Nanobody variants against a bAvd-like domain-containing protein

Target, a bAvd-like domain-containing protein: MALHTELEIHGTAEELLGLALDLVRNIPRDLKQVVGSKIRDECLQVLVLIGRANMAREKLPHLNLLLESVWVLNYLLRVLTNKGLISKGQHAKAMKLTASVGRQANAWKKSAIATAPVA

Starting nanobody, numbered sequentially along the chain: DVQLVESGGGLVQPGGSLRLSCAASGFTLSEYIMSWFRQAPGKEREFIGAIFVDDDMTYYADSEKGRFTISRDNSKNTLYLQMNSLRPEDTAVYYCAAGKTFRFLSPSAYDYWGQGTLVTVSS

Predicted structure:
């Protein structure tokens, strides 16, 4: 079993966290504690869930929670864009990363289903 | 004194439609992630869909996509579920729920629950 830090999805998720931290840094104080901290927390959750899925025998629960967090990130990014707190370009860059994480998580989920015990 | 009260359930024939309502009191519905769940006899509570705080963005379970629509009227502090093309397997008690955590697929994420309204789909 490879270390989760060697996985392509982990690298994509680290890049996403880095971008998210930059975006959160510039959010006005009154919104940072509500929306900004949630975005950071969801990005960290994605990294945690990748590690858990890599270590776990039953991967599907972790991968399903990972995909939930990706959806939440997409929701929160849309909120920031609609409020004019990030640019459409920043939004698009972030969504390329969330889409990549989502595609890789779905592929991993499909692979995990194919190798799951029948009983 | 927080309450969620579902209404609009009843007997409907297959292929029919129903609109469920969930009236909230004691809190502002628009400040919560609101969702619908259902529970058929002998089964676990099943997530149907959710509507989120900002932008009224919605998420639906794959099995219900295209047949059910969630909406809300903030002026009436009320959540709605429009159900179309109903099937006998949609027979269940339908619950609305309110929560603030983004673990919205899990029933444990929700702080407040209604008592439910029965929908029976039968010829």
């Amino acid at each position: 079993m490879a270390l989760h830090t060697e996985l392509e999805i982990h690298g994509t998720a680290e890049e996403l966290l880095g971008l998210a931290l930059d975006l959160v840094r510039n959010i006005p104080r009154d919104l940072k504690q509500v929306v900004g901290s949630k975005i950071r927390d969801e990005c960290l959750q994605v990294l945690v869930l990748i590690g858990r899925a890599n270590m776990a025998r039953e991967k599907l629960p972790h991968l399903n929670l990972l995909l939930e967090s990706v959806w939440v990130l997409n929701y929160l990014l849309r909120v920031l864009t609609n409020k004019g707190l990030i640019s459409k370009g920043q939004h698009a860059k972030a969504m390329k990363l969330t889409a990549s994480v989502g595609r890789q998580a779905n592929a991993w989920k499909k692979s995990a289903i194919a190798t799951a015990p029948v009983a | 004194d927080v309450q969620l009260v579902e209404s609009g359930g009843g007997l409907v024939q297959p292929g029919g439609s129903l609109r469920l309502s969930c009236a909230a009191s004691g809190f502002t519905l628009s400040e919560y992630i609101m969702s619908w769940f259902r529970q058929a006899p002998g089964k676990e509570r099943e997530f149907i869909g959710a509507i989120f705080v900002d932008d009224d963005m919605t998420y639906y379970a794959d099995s219900e996509k295209g047949r059910f629509t969630i909406s809300r009227d903030n002026s009436k502090n009320t959540l709605y579920l429009q159900m179309n093309s109903l099937r006998p397997e949609d027979t269940a008690v339908y619950y609305c729920a309110a929560g603030k955590t983004f673990r919205f697929l899990s029933p444990s994420a929700y702080d407040y629950w209604g008592q439910g309204t029965l929908v029976t789909v039968s010829s």

All structures and effects on binding described here come from computed models of the complex, not from measurement.

1. Introducing V to P at position 53 of the binder greatly increases its predicted affinity. The starting nanobody has no reliable placement on the target, whereas this variant settles against its helices, with P53 in CDR2 making a backbone hydrogen bond to target Y75. Proline restricts the backbone and may hold the loop in a shape suited to this surface. The variant becomes the template, the design on which further mutations are made.

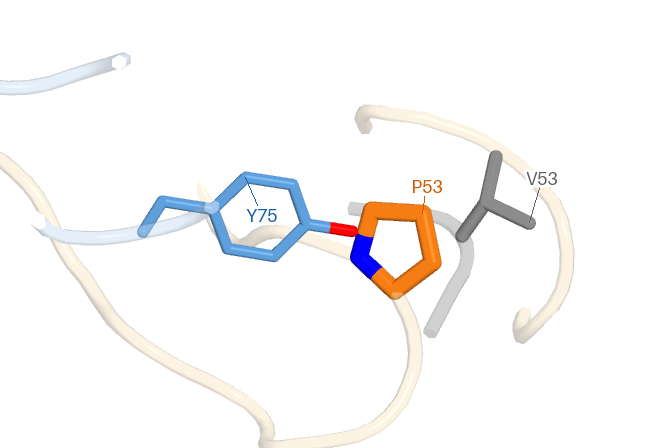
V to P at position 53 beside target Y75, with the old side chain gray, the new one orange and the target residue blue. Each close-up shows one of several predicted models, with close polar atoms joined by dashes; only those that persist from model to model count as bonds in the text.

2. The variant with T to V at position 58 and R to H at position 103, modelled with the target, is seemingly a much weaker binder. In the template, T58 only grazes target W71, but R103 in CDR3 forms salt bridges with target E42 and E68. The variant has no dependable binding mode. Histidine, shorter and mostly uncharged, probably cannot replace those bridges, although the effects of the two mutations are not separated.

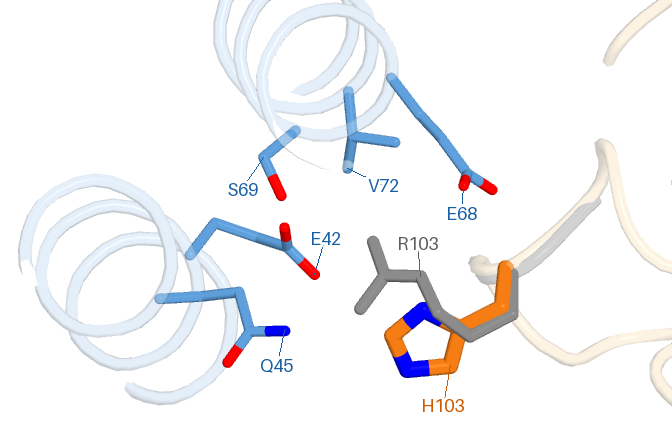
R to H at position 103, with target E42, Q45, E68, S69 and V72.

3. It seems that D to H at position 55 and F to K at position 102, placed in the template, are highly unfavorable to predicted binding. Binder D55 pairs with target R78, while binder F102 lies against target K38, V72 and L76. The mutations remove a complementary charge and bring a positive one to a largely nonpolar patch beside a lysine. Either could explain why the complex becomes uncertain.

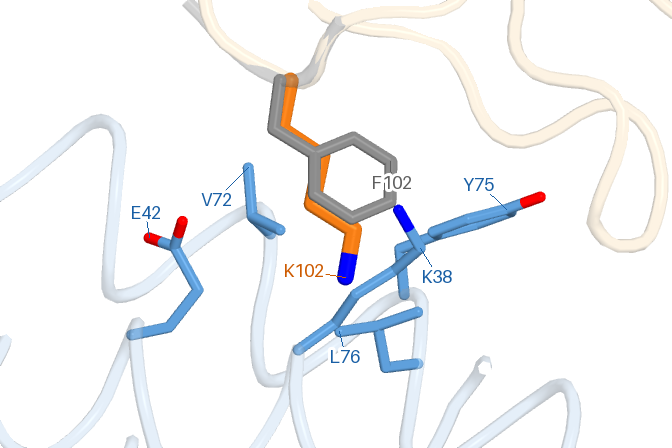
F to K at position 102, laid onto the template's pose, with target K38, E42, V72, Y75 and L76.

4. If T to F at position 58 and R to K at position 103 are made, the nanobody is expected to bind far worse. A bulky ring replaces a small residue at the edge of target W71, and the model no longer places the binder convincingly. Lysine keeps the positive charge but lacks arginine's broad guanidinium group, which may be needed to span target E42 and E68.

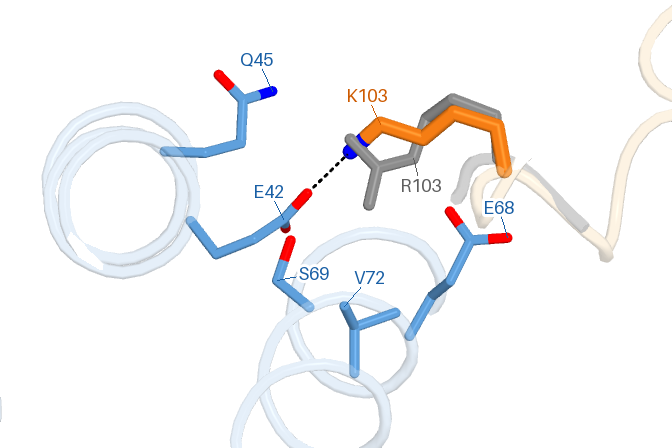
R to K at position 103, with target E42, Q45, E68, S69 and V72.

5. The predicted effect on affinity of D to S at position 54 with R to K at position 103 is strongly detrimental. Binder D54 has only marginal contact with target Y75 and V79, yet the variant finds no clear orientation. Suspicion falls on the lysine, which is shared with the preceding variant and replaces a much more engaged residue.

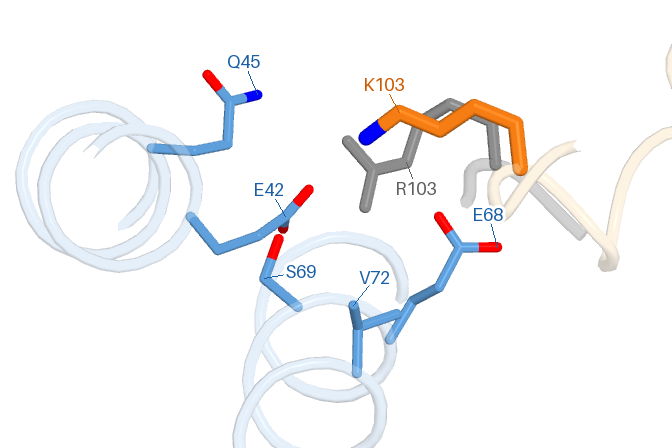
R to K at position 103 in this variant, near target E42, E68 and S69.

6. F to M at position 52 and L to F at position 105, applied to the template, yield a much looser binder in the prediction. Binder F52 rests on target W71 and Y75, and binder L105 lies against target E68 and makes a backbone hydrogen bond to it. Methionine gives up contact between aromatic rings, and phenylalanine may fit poorly where leucine sat. With no trustworthy structure for the variant, neither cause can be singled out.

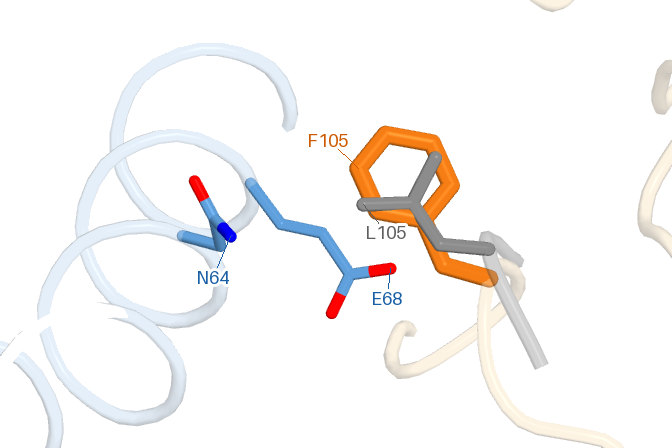
L to F at position 105, with target N64 and E68.

7. Introducing F to L at position 52 and R to K at position 103 sharply decreases predicted affinity. Leucine remains hydrophobic but offers no flat ring to target W71 and Y75, and the binder's placement is again unresolved. Every variant carrying K103 shares this result, which suggests that charge alone does not satisfy the target glutamates, though lysine is never tested by itself.

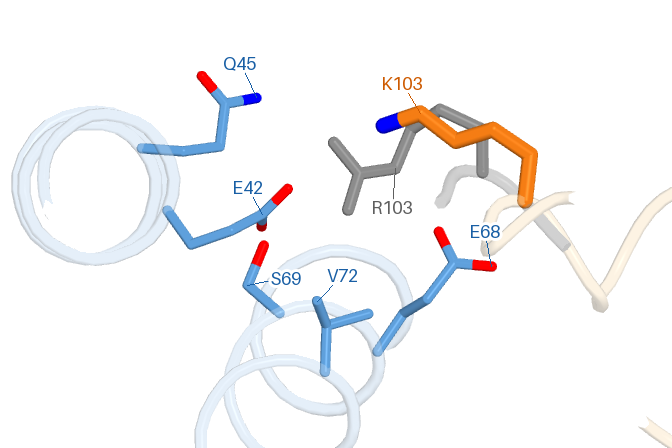
R to K at position 103, shown among target E42, Q45, E68, S69 and V72.

8. The variant with L to F at position 29 and A to S at position 109 is, as modelled, a much stronger binder. Neither position, in CDR1 and CDR3 respectively, keeps steady contact with the target before or after mutation. Elsewhere, binder R103 gains a hydrogen bond to target S69. Direct contacts of the mutated residues do not explain the gain, and an indirect effect on loop shape is only a possibility. Both mutations are carried into the new template.

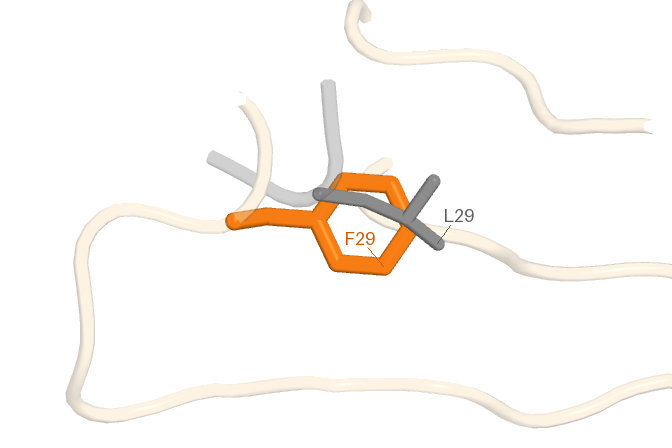
L to F at position 29, with no target residue near enough to be drawn.

9. It seems that M to W at position 57 is unfavorable to predicted binding. Binder M57 lies against target W71, Y75 and R78; tryptophan keeps these neighbors and adds target N74. The contacts do not account for the decline, though a rigid indole may adapt less well than a flexible chain. Touching more of the target need not mean fitting it better.

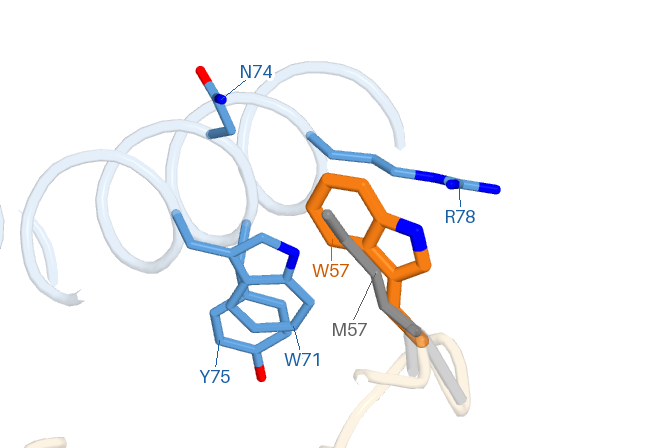
M to W at position 57, with target W71, N74, Y75 and R78.

10. If P to G at position 53 is made, the nanobody is predicted to bind much worse. The backbone hydrogen bond to target Y75 gives way to a glancing contact. Binder F52 also loses its packing on target Y75, binder D55 its hydrogen bond to target N82, and binder R103 its packing on target E68. New contacts from binder T58, D62 and F102, to target W71, K109 and Y75 respectively, do not compensate. Such widespread rearrangement fits the idea that proline organizes CDR2 and flexible glycine lets it shift.

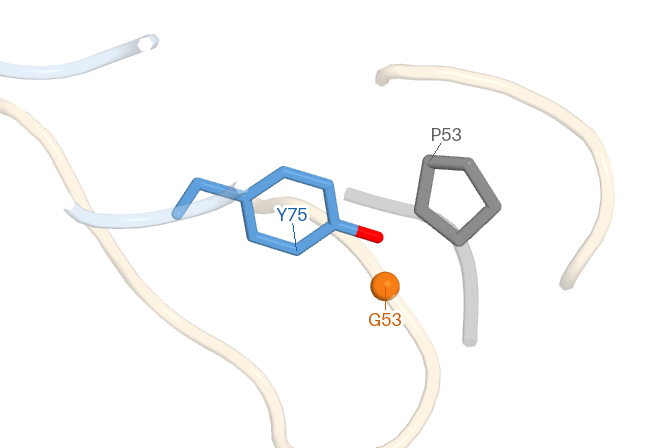
P to G at position 53, with target Y75.

11. The computed effect on affinity of F to Y at position 102 with R to Y at position 103 is severely detrimental, and no well-defined complex remains. The first mutation adds a hydroxyl to the ring that meets target K38, E42, V72 and L76. The second removes the charge that pairs with target E42 and E68, and is plausibly the more damaging.

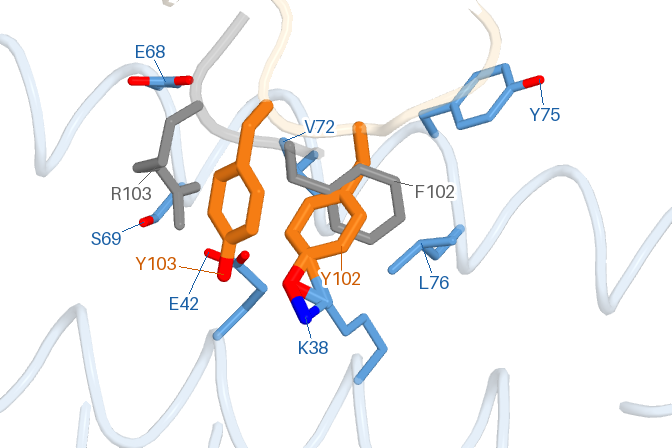
F to Y at position 102 and R to Y at position 103, with target K38, E42, E68, S69, V72, Y75 and L76.

12. D to I at position 55 and M to S at position 57, applied together, yield a tighter predicted binder. Binder D55 gives up a salt bridge to target R78 and a hydrogen bond to target N82, and isoleucine instead nestles among target Y75, R78, V79 and N82. Binder S57 loses methionine's packing on target Y75 and R78, but still meets target W71 and now hydrogen bonds to R78. The positions appear to trade polar and nonpolar roles, so that the target arginine retains a polar partner. The credit belongs to the pair, and both enter the template.

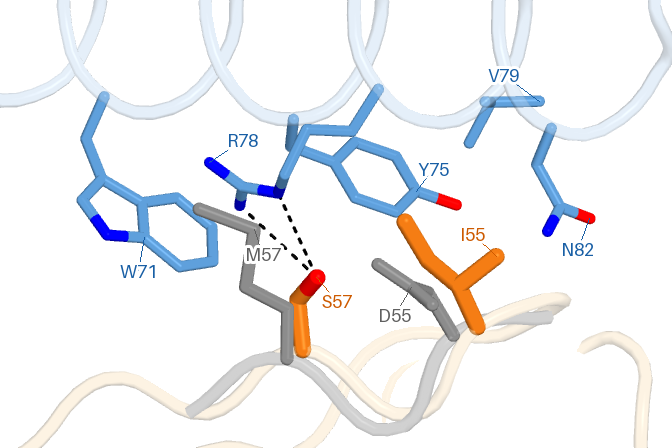
D to I at position 55 and M to S at position 57, with target W71, Y75, R78, V79 and N82.

13. Introducing R to N at position 103 greatly decreases predicted affinity, and the binder can no longer be positioned with confidence. Short, neutral asparagine cannot reproduce arginine's salt bridges to target E42 and E68, and probably cannot reach target S69. This single mutation isolates the importance of R103, which the earlier paired mutations only suggest.

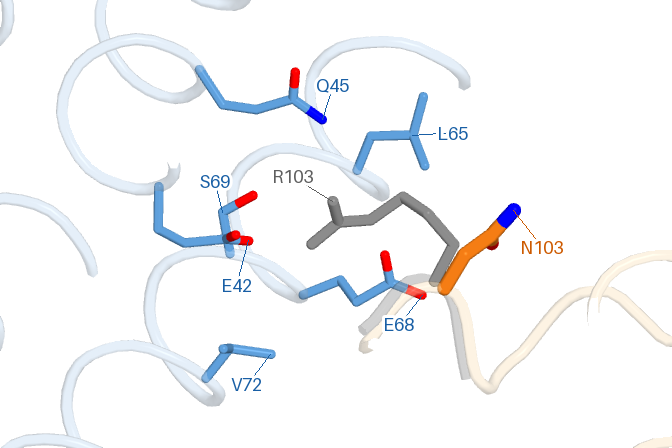
R to N at position 103, laid onto the template's pose, with target E42, Q45, L65, E68, S69 and V72.

14. The variant with P to F at position 53, modelled in the complex, appears to be a far weaker binder. The new ring leans on target Y75, as binder F102 now does, but the backbone hydrogen bond disappears and binder I55 loses its hold on target R78, V79 and N82. Valine, glycine and phenylalanine differ widely in size and all fare much worse than proline, pointing to backbone geometry as the likely requirement.

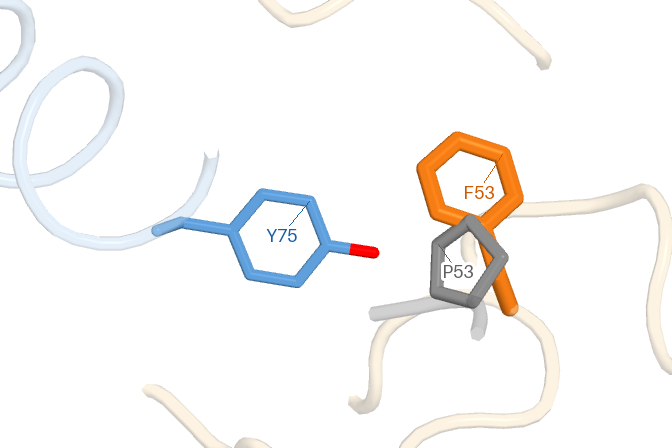
P to F at position 53, with target Y75.

15. It seems that F to Q at position 102, placed in the template, is unfavorable to modelled binding. Glutamine still lies against target K38 and V72 but loses target L76. A polar amide presumably covers this hydrophobic patch less well than a phenyl ring.

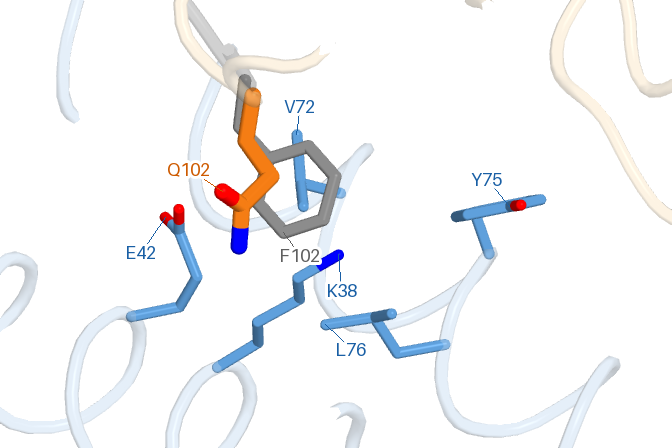
F to Q at position 102, with target K38, E42, V72, Y75 and L76.

16. If S to G at position 57 and F to Y at position 102 are made, the nanobody is expected to bind worse. Glycine loses serine's hydrogen bond to target R78 and only brushes target W71, Y75 and R78. Tyrosine preserves the contacts with target K38, V72 and L76. The visible loss is thus at position 57, although a cost from the added hydroxyl cannot be excluded.

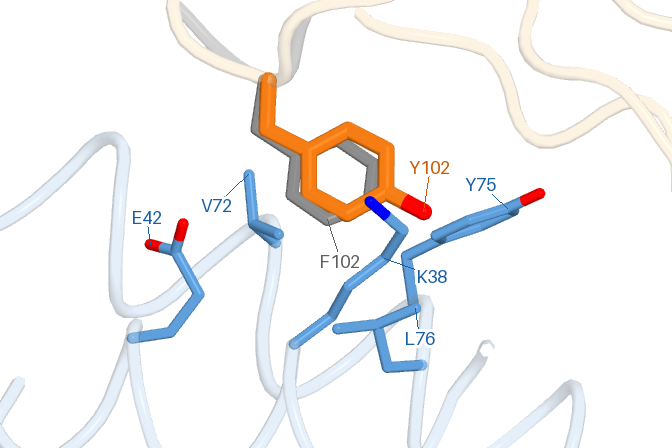
F to Y at position 102, with target K38, E42, V72, Y75 and L76.

The best design overall is variant 12, which differs from the start by F29, P53, I55, S57 and S109. Its interface is modelled with confidence, and its predicted binding is far better than that of the starting nanobody.

Final sequence: DVQLVESGGGLVQPGGSLRLSCAASGFTFSEYIMSWFRQAPGKEREFIGAIFPDIDSTYYADSEKGRFTISRDNSKNTLYLQMNSLRPEDTAVYYCAAGKTFRFLSPSSYDYWGQGTLVTVSS

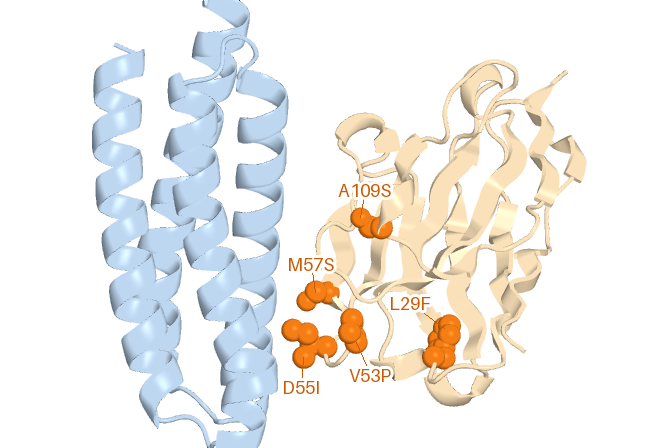
The whole final complex, with the target pale blue, the binder pale orange and the side chains that differ from the start as orange spheres.

The predictions favor a binder that meets this helical surface with both CDR2 and CDR3. In CDR3, they favor arginine at position 103 to engage target E42, E68 and S69, and phenylalanine at 102 to cover target K38, V72 and L76. Binder F104 lies on target E68, W71 and V72, and binder L105 adds packing and a backbone hydrogen bond at target E68, though neither is tested alone.

In CDR2, they favor proline at 53, together with hydrophobic isoleucine at 55 and small, polar serine at 57 around target R78. Binder F52 supplies an aromatic ring for target W71 and Y75, and the unvaried binder Y59 also meets W71. Away from the interface, binder F29 and S109 are favored as a pair. The predictions argue most strongly against replacing binder R103 or P53. They also disfavor a polar side chain such as glutamine at 102 and the bulk of tryptophan at 57.